User: How can a nanobody cover an exposed hydrophobic patch while also satisfying the backbone groups and charges around it? The target is the putative regulatory protein E3J21_08740 from Chloroflexota.

Target: MKAELLHIGFGGAIAANRILAVVSPDSAPIRRLIRQAKEKGLAIDMTRGRKAKAAIFLDSGHIALAALQPETIVGRLRQQHERFES

Starting nanobody: QVQLQESGGGLVMTGGSLRLSCAVSGRISPNDLMAWFRQAPGKEREFVSGMFWSGGNPYSADSVKDRFTISRDKTKNTVYLQMNSLKPEDTAVYYCAAQRVFLASNFDDAKDFDYWGQGTQVTVSS

The predicted pose of the binder on its target:
Amino acid sequence: MKAELLHIGFGGAIAANRILAVVSPDSAPIRRLIRQAKEKGLAIDMTRGRKAKAAIFLDSGHIALAALQPETIVGRLRQQHERFES
Amino acid sequence: QVQLQESGGGLVMTGGSLRLSCAVSGRISPNDLMAWFRQAPGKEREFVSGMFWSGGNPYSADSVKDRFTISRDKTKNTVYLQMNSLKPEDTAVYYCAAQRVFLASNFDDAKDFDYWGQGTQVTVSS
């Protein structure tokens, strides 16, 4: 299991192999989970003040917030896998 | 593929407690989302509680938060629902469900869950 960094804009990166799910932050259960994570110090704001467009759930219990669409993040994950599966 | 089998349902008095179990067999990964749903007669199936198989981010519907707790035991490949302070309105068939999550729209929508158990009946009497 190798650790690869996924770049999510504004100089931010997260370990791709720790990602459980990438979802829109707009639904009520996701907003509630984000609020709970913020209260516990487990939210990672990687938006640099822009509107969050994705919530990235990590296997540590952290939730990273990104200003990229979920589809963009998933596309980058797939692109990284293709490069390293040569 | 994942197979799910619930157990632990039964008849309990108002104010009582039950613990439901969901035995998980087959291939499962840390990012699978495990959930409990319930369906009362004449009603739509509704979300109760969920968590990632990795153990992170447990969450519950407002109607049961503070009374119901989801958990799992990776060594027993089992998901649990601890139900406390039961009320007659909790009477339903309870289902264990799983969703292969990578790009999901919602974590509480039954339509997004691909794997379901057969259900276990919980009846709360006055």
């Amino acid at each position: 299991m190798k650790a690869e960094l996924l770049h999510i804009g504004f100089g931010g990166a997260i370990a791709a192999n720790r990602i459980l799910a990438v979802v829109s932050p707009d639904s009520a259960p996701i907003r509630r989970l984000i609020r709970q994570a913020k209260e516990k110090g487990l939210a990672i704001d990687m938006t640099r003040g822009r509107k969050a467009k994705a919530a990235i759930f990590l296997d540590s219990g952290h939730i990273a917030l990104a200003a990229l669409q979920p589809e963009t993040i998933v596309g980058r994950l797939r692109q990284q896998h293709e490069r390293f599966e040569s | 593929q994942v197979q799910l089998q619930e157990s632990g349902g039964g008849l309990v008095m108002t104010g009582g407690s039950l613990r439901l179990s969901c035995a998980v067999s087959g291939r499962i990964s840390p990012n699978d989302l495990m959930a409990w749903f319930r369906q009362a007669p004449g009603k739509e199936r509704e979300f109760v509680s969920g968590m990632f198989w990795s153990g992170g981010n447990p969450y519950s519907a407002d109607s049961v938060k503070d009374r119901f707790t989801i958990s799992r035991d990776k060594t027993k490949n089992t998901v649990y629902l601890q139900m406390n302070s039961l009320k007659p309105e909790d009477t339903a068939v309870y289902y264990c469900a799983a969703q292969r999550v990578f790009l999901a729209s919602n974590f509480d929508d039954a339509k997004d869950f691909d794997y379901w158990g057969q259900g276990t009946q919980v009846t709360v009497s006055s």

Advisor: Every structure and outcome here comes from computation rather than an assay. Numbering is sequential along each chain, not an antibody scheme.

The starting binder's CDR2 lies over target strand residues Leu20, Ala21 and Phe57, while CDR3 reaches the helices bearing Ile30, Leu33 and Val74. Each design is built from, and compared with, the best so far: the incumbent.

User: What do N57L and F107W do?

Advisor: Binder Asn57 touches target Phe57 and hydrogen-bonds to the Gly61 backbone; binder Phe107 sits among target Val23, Ile30, Leu33 and Phe57. The pair underperforms in silico. No reliable complex emerges to show which change is responsible.

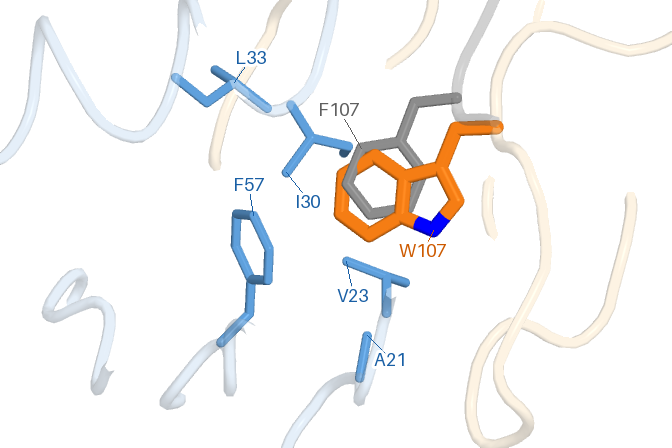
F107W near target Val23, Ile30, Leu33 and Phe57, with the old side chain gray, the new orange and target residues blue. Only one of the repeated predictions is pictured each time, with dashes for its possible hydrogen bonds; only those that persist from model to model count as bonds in the text.

User: And F107L with D108P?

Advisor: Binder Phe107 occupies that hydrophobic cluster, and Asp108 rests against target Pro29. This design is computed to be unfavorable, and its placement is uncertain. Leucine may underfill the cluster, or proline may distort CDR3.

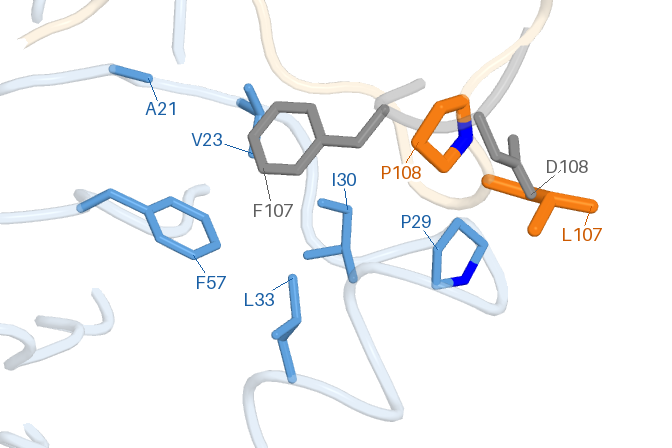
F107L and D108P, overlaid on the earlier pose, near target Pro29, Ile30 and Leu33.

User: What about S54Y and F107T?

Advisor: Binder Ser54 touches target Leu20, and Phe107 the cluster. The design underperforms in silico, without a dependable pose. Small, polar threonine plausibly gives up hydrophobic coverage, though tyrosine could also contribute.

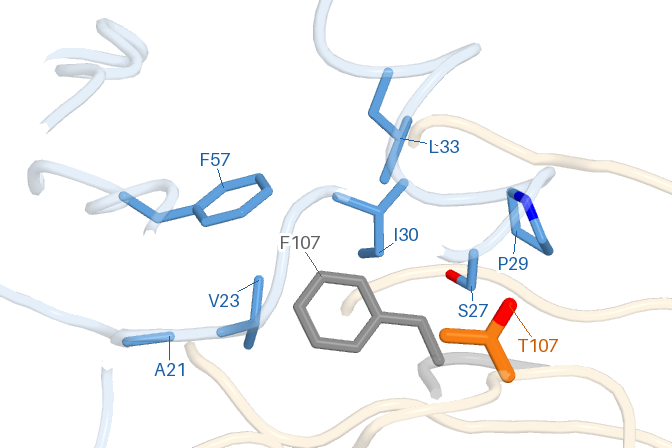
F107T near target Val23, Ile30, Leu33 and Phe57.

User: F52Y alone?

Advisor: Binder Phe52, in CDR2, lies against target Leu20, Ala21 and Phe57. Adding the hydroxyl is computed to be unfavorable. The new contacts are unresolved, but a polar group may suit these nonpolar neighbors poorly.

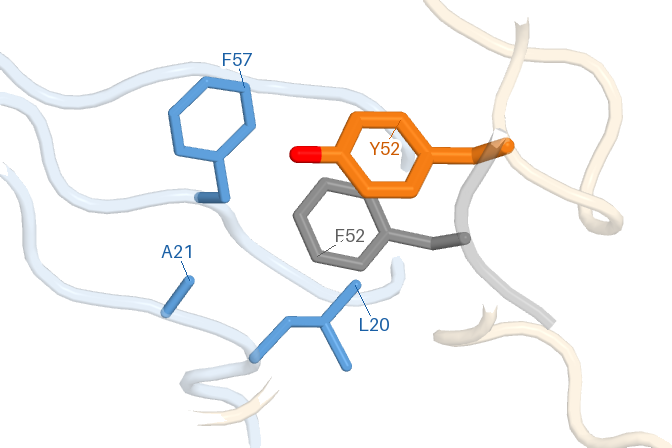
F52Y beside target Leu20, Ala21 and Phe57.

User: F52A together with N57F?

Advisor: Both original binder residues touch target Phe57, and Asn57 also bonds to target Gly61. The combination underperforms in silico and cannot be placed reliably. Alanine might leave a gap over the strands.

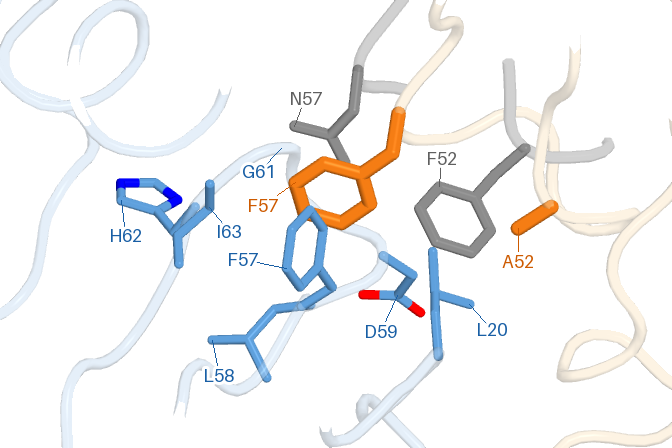
N57F and F52A near target Leu20, Phe57, Gly61 and Ile63.

User: How do P30L, F52L, L103M and A104M fare?

Advisor: Binder Pro30 grazes target Leu20, Phe52 covers the strands, Leu103 meets target Pro70 and Val74, and Ala104 skims target Val22 and Val23. The set is computed to be unfavorable. With no trustworthy geometry, the cause stays open.

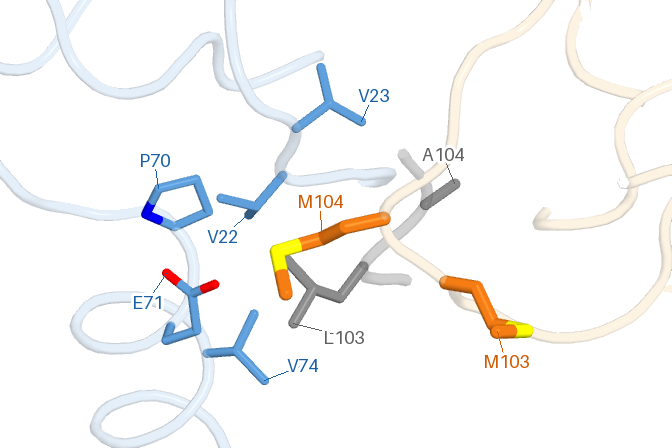
A104M and L103M near target Val22, Val23, Pro70 and Val74.

User: N57F by itself?

Advisor: This removes the binder asparagine that touches target Phe57 and bonds to Gly61. It outperforms in silico and becomes the incumbent. The new ring contacts target Leu20, Phe57, Gly61 and Ile63, so broader nonpolar burial probably outweighs the lost hydrogen bond. That also implicates F52A in the earlier pairing.

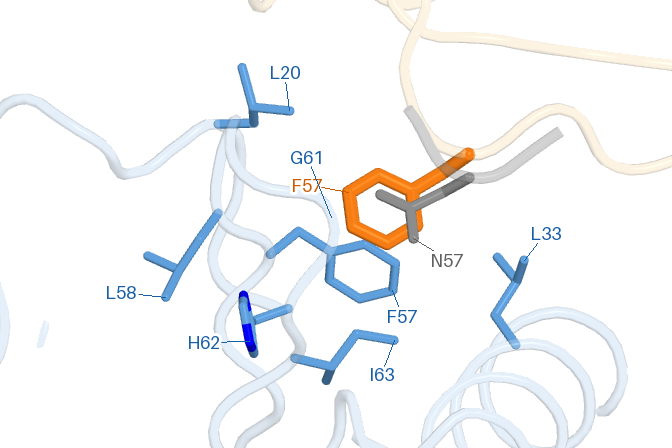
N57F among target Leu20, Phe57, Gly61 and Ile63.

User: What about N31R, F57L, V101P and F107T?

Advisor: Binder Asn31 touches target Leu20, Val101 touches target Ala21, and the two phenylalanines cover the strands and cluster. This design underperforms by a wide margin in silico, with no credible pose. Losing both rings is a plausible cause, though no change is isolated.

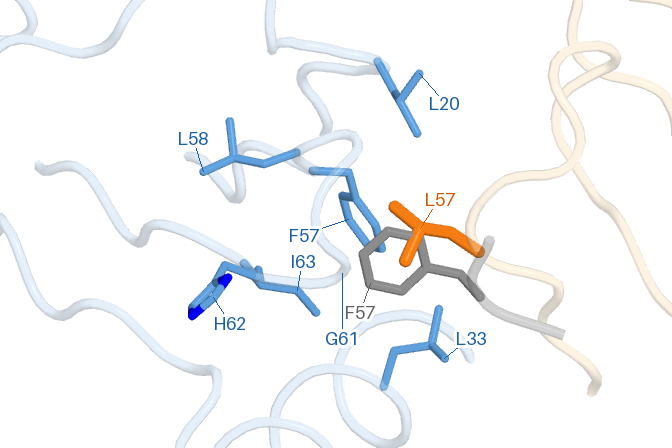
F57L near target Leu20, Phe57 and Ile63.

User: F52M alone?

Advisor: In the incumbent, binder Phe52 contacts target Leu20 and Ala21. Methionine is computed to be unfavorable here. Its contacts are uncertain; a flexible chain may brace this interface less well than a ring.

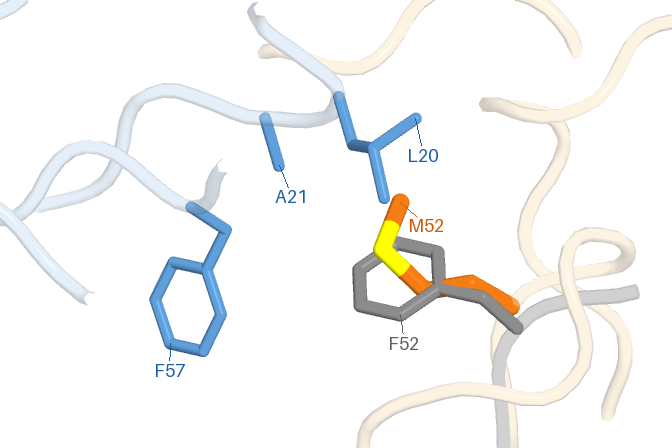
F52M beside target Leu20, Ala21 and Phe57.

User: F57N with F107W?

Advisor: Binder Phe57 spans target Leu20, Phe57, Gly61 and Ile63, while Phe107 fills the cluster. The pair underperforms in silico and yields no settled complex. Undoing the favorable N57F could explain that, so it says little about tryptophan.

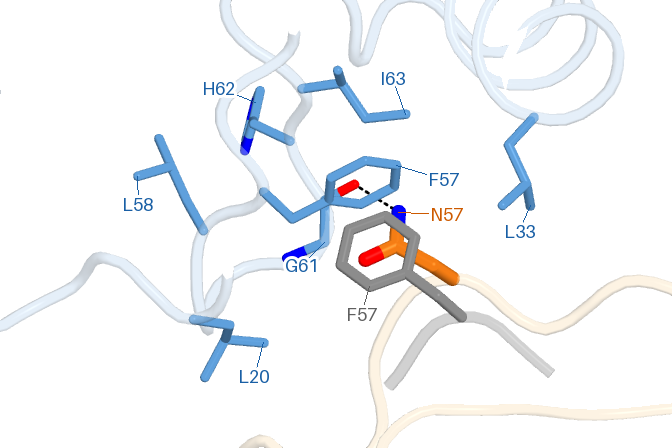
F57N near target Leu20, Phe57, Gly61 and Ile63.

User: S54M and F102Y?

Advisor: Binder Ser54 now only brushes target Leu20. Binder Phe102 pairs its backbone with target Val22 and leans on Val74 and Leu77. The computed result is about neutral, so the incumbent stays. Met54 reaches target Asp59, but Tyr102 keeps only glancing contacts, and binder Asn106 loses its hydrogen bond to target Ser27. Gains and losses may cancel.

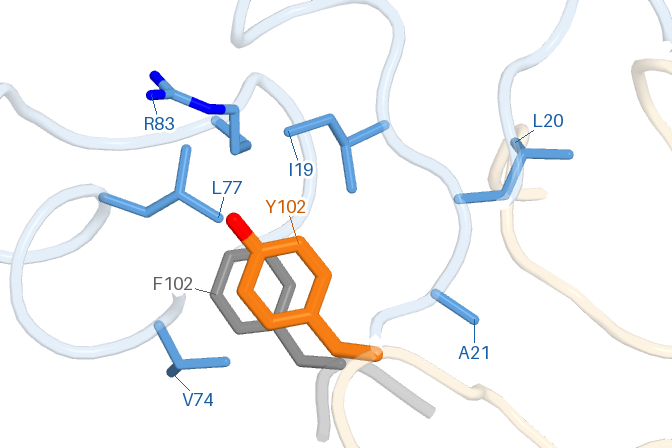
F102Y near target Leu20, Ala21, Val74 and Leu77.

User: P30R and F102L?

Advisor: Binder Pro30, in CDR1, hardly reaches target Leu20; Phe102 engages target Val22, Val74 and Leu77. The pair is computed to be favorable, and both changes carry forward. Arg30 forms a salt bridge with target Asp59, hydrogen-bonds to the Asn17 and Ile19 backbones, and touches Arg18 and Leu20. Leu102 preserves its predecessor's contacts. Arginine's polar network is the likelier reason, although neither change is tested alone.

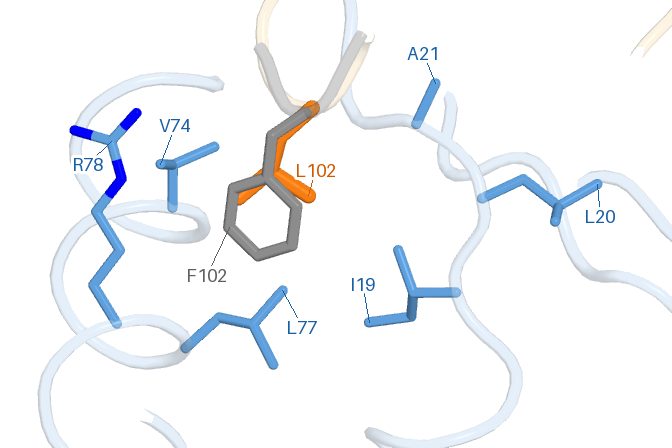
F102L near target Ala21, Val74 and Leu77.

User: S54A with A104G?

Advisor: Both binder residues are peripheral, Ser54 grazing target Leu20 and Ala104 grazing Val22 and Val23. The design roughly ties in silico and is not kept. Ala54 settles against target Leu20 and binder Phe57 gains target His62, while Gly104 stays marginal. These additions apparently matter little.

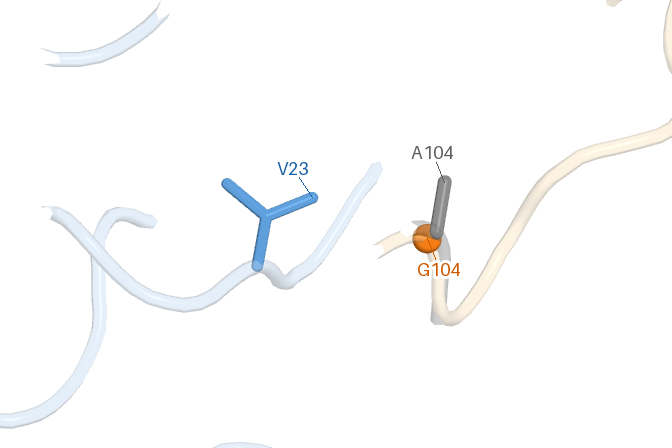
A104G beside target Val23.

User: What happens with F52L, P58S, Y59P and S105A?

Advisor: Binder Phe52 contacts target Leu20 and Ala21, and Tyr59 lies along target Pro29, Arg32 and Leu33. Binder Pro58 and Ser105 skim target Leu33 and Ser27, respectively. The design is computed to be strongly unfavorable. The nanobody shifts: Leu52 retains only target Leu20, Pro59 scarcely reaches the helix, and Arg30 loses its hydrogen bonds to the target backbone, despite some new contacts elsewhere. Replacing tyrosine with proline may remove support and distort CDR2.

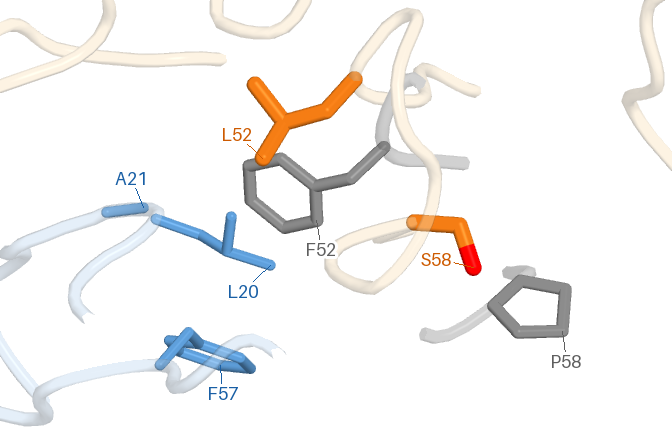
F52L and P58S with target Leu20, Ala21 and Phe57.

User: F52M with A104G?

Advisor: Binder Phe52 covers target Leu20 and Ala21; Ala104 lightly touches target Val22 and Val23. The computed outcome is essentially unchanged, and the incumbent remains. Met52 contacts target Leu20 and Phe57, and Gly104 pairs with the target Val22 backbone. Binder Phe57 trades target Leu20 for Leu58 and His62. Since methionine alone underperforms in an earlier incumbent, its effect seems to depend on the surrounding sequence.

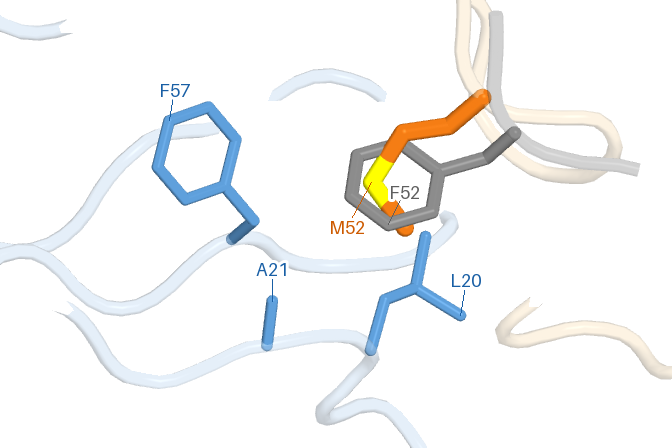
F52M near target Leu20, Ala21 and Phe57.

User: And F52M, G55A, A104G and F107W?

Advisor: Binder Phe52 and Ala104 sit as just described, Gly55 has no consistent partner, and Phe107 occupies the cluster. This design outperforms in silico and becomes the incumbent. Ala55 meets target Asp59, Trp107 keeps the cluster contacts, Met52 touches target Leu20, and Gly104 is peripheral. Binder Phe57 gains target His62, though it and binder Asn31 stop resting against Leu20.

Because F52M with A104G is neutral, the gain probably involves G55A, F107W or both. The larger indole may fill the cluster more fully in this setting.

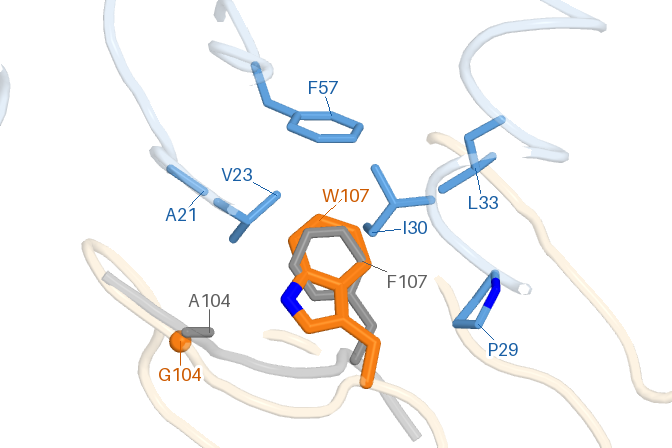
F107W and A104G near target Val23, Ile30, Leu33 and Phe57.

User: P58V and S105D?

Advisor: Binder Pro58 brushes target Leu33 and Gln36, and Ser105 has no stable contact. The pair is computed to be unfavorable. Val58 remains peripheral, while Asp105 touches target Val23 and hydrogen-bonds through its backbone to Ser27. Binder Asn31 regains packing against target Leu20, and Val101 loses target Ala21. These contacts do not clearly explain the decline.

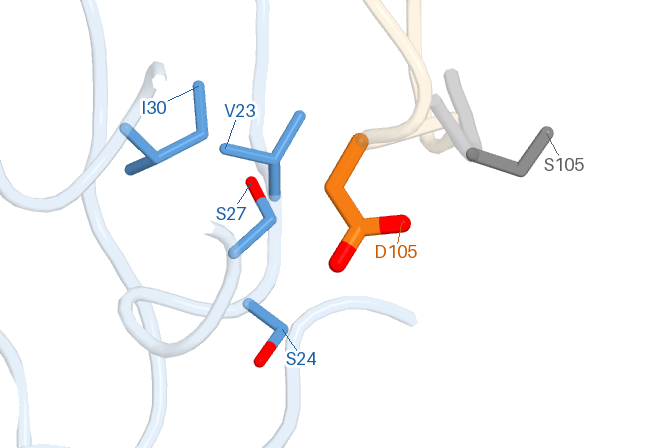
S105D near target Val23, Ser24, Ser27 and Ile30.

User: Which design is best overall?

Advisor: The one carrying P30R, F52M, G55A, N57F, F102L, A104G and F107W. It far outperforms the start in silico, though its interface is predicted with only moderate confidence.

Final nanobody: QVQLQESGGGLVMTGGSLRLSCAVSGRISRNDLMAWFRQAPGKEREFVSGMMWSAGFPYSADSVKDRFTISRDKTKNTVYLQMNSLKPEDTAVYYCAAQRVLLGSNWDDAKDFDYWGQGTQVTVSS

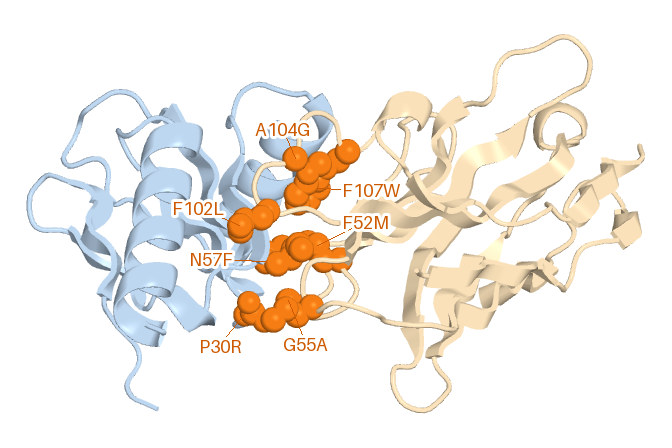
The final complex, with the target pale blue, the binder pale orange and side chains that differ from the start as orange spheres.

User: What does this target want from a binder?

Advisor: The predictions favor a hydrophobic center with polar anchors at its edge. The clearest evidence supports phenylalanine at binder position 57, over target Phe57 and Ile63. The leading designs also keep a large aromatic at 107 against target Val23, Ile30 and Leu33, and nonpolar residues at 102 and 103 against the Val74 helix, with 102 backbone-paired to target Val22. Binder position 52 takes phenylalanine or, in some settings, methionine. At the edge, binder Arg30 pairs with target Asp59, binder Asp62 pairs with target Arg32, and binder Tyr59 covers target Pro29 and Leu33.

The predictions disfavor tyrosine at binder position 52. They also argue against alanine or leucine there, smaller side chains at 107, and proline at 59, 101 or 108, although those warnings rest on designs that combine several changes.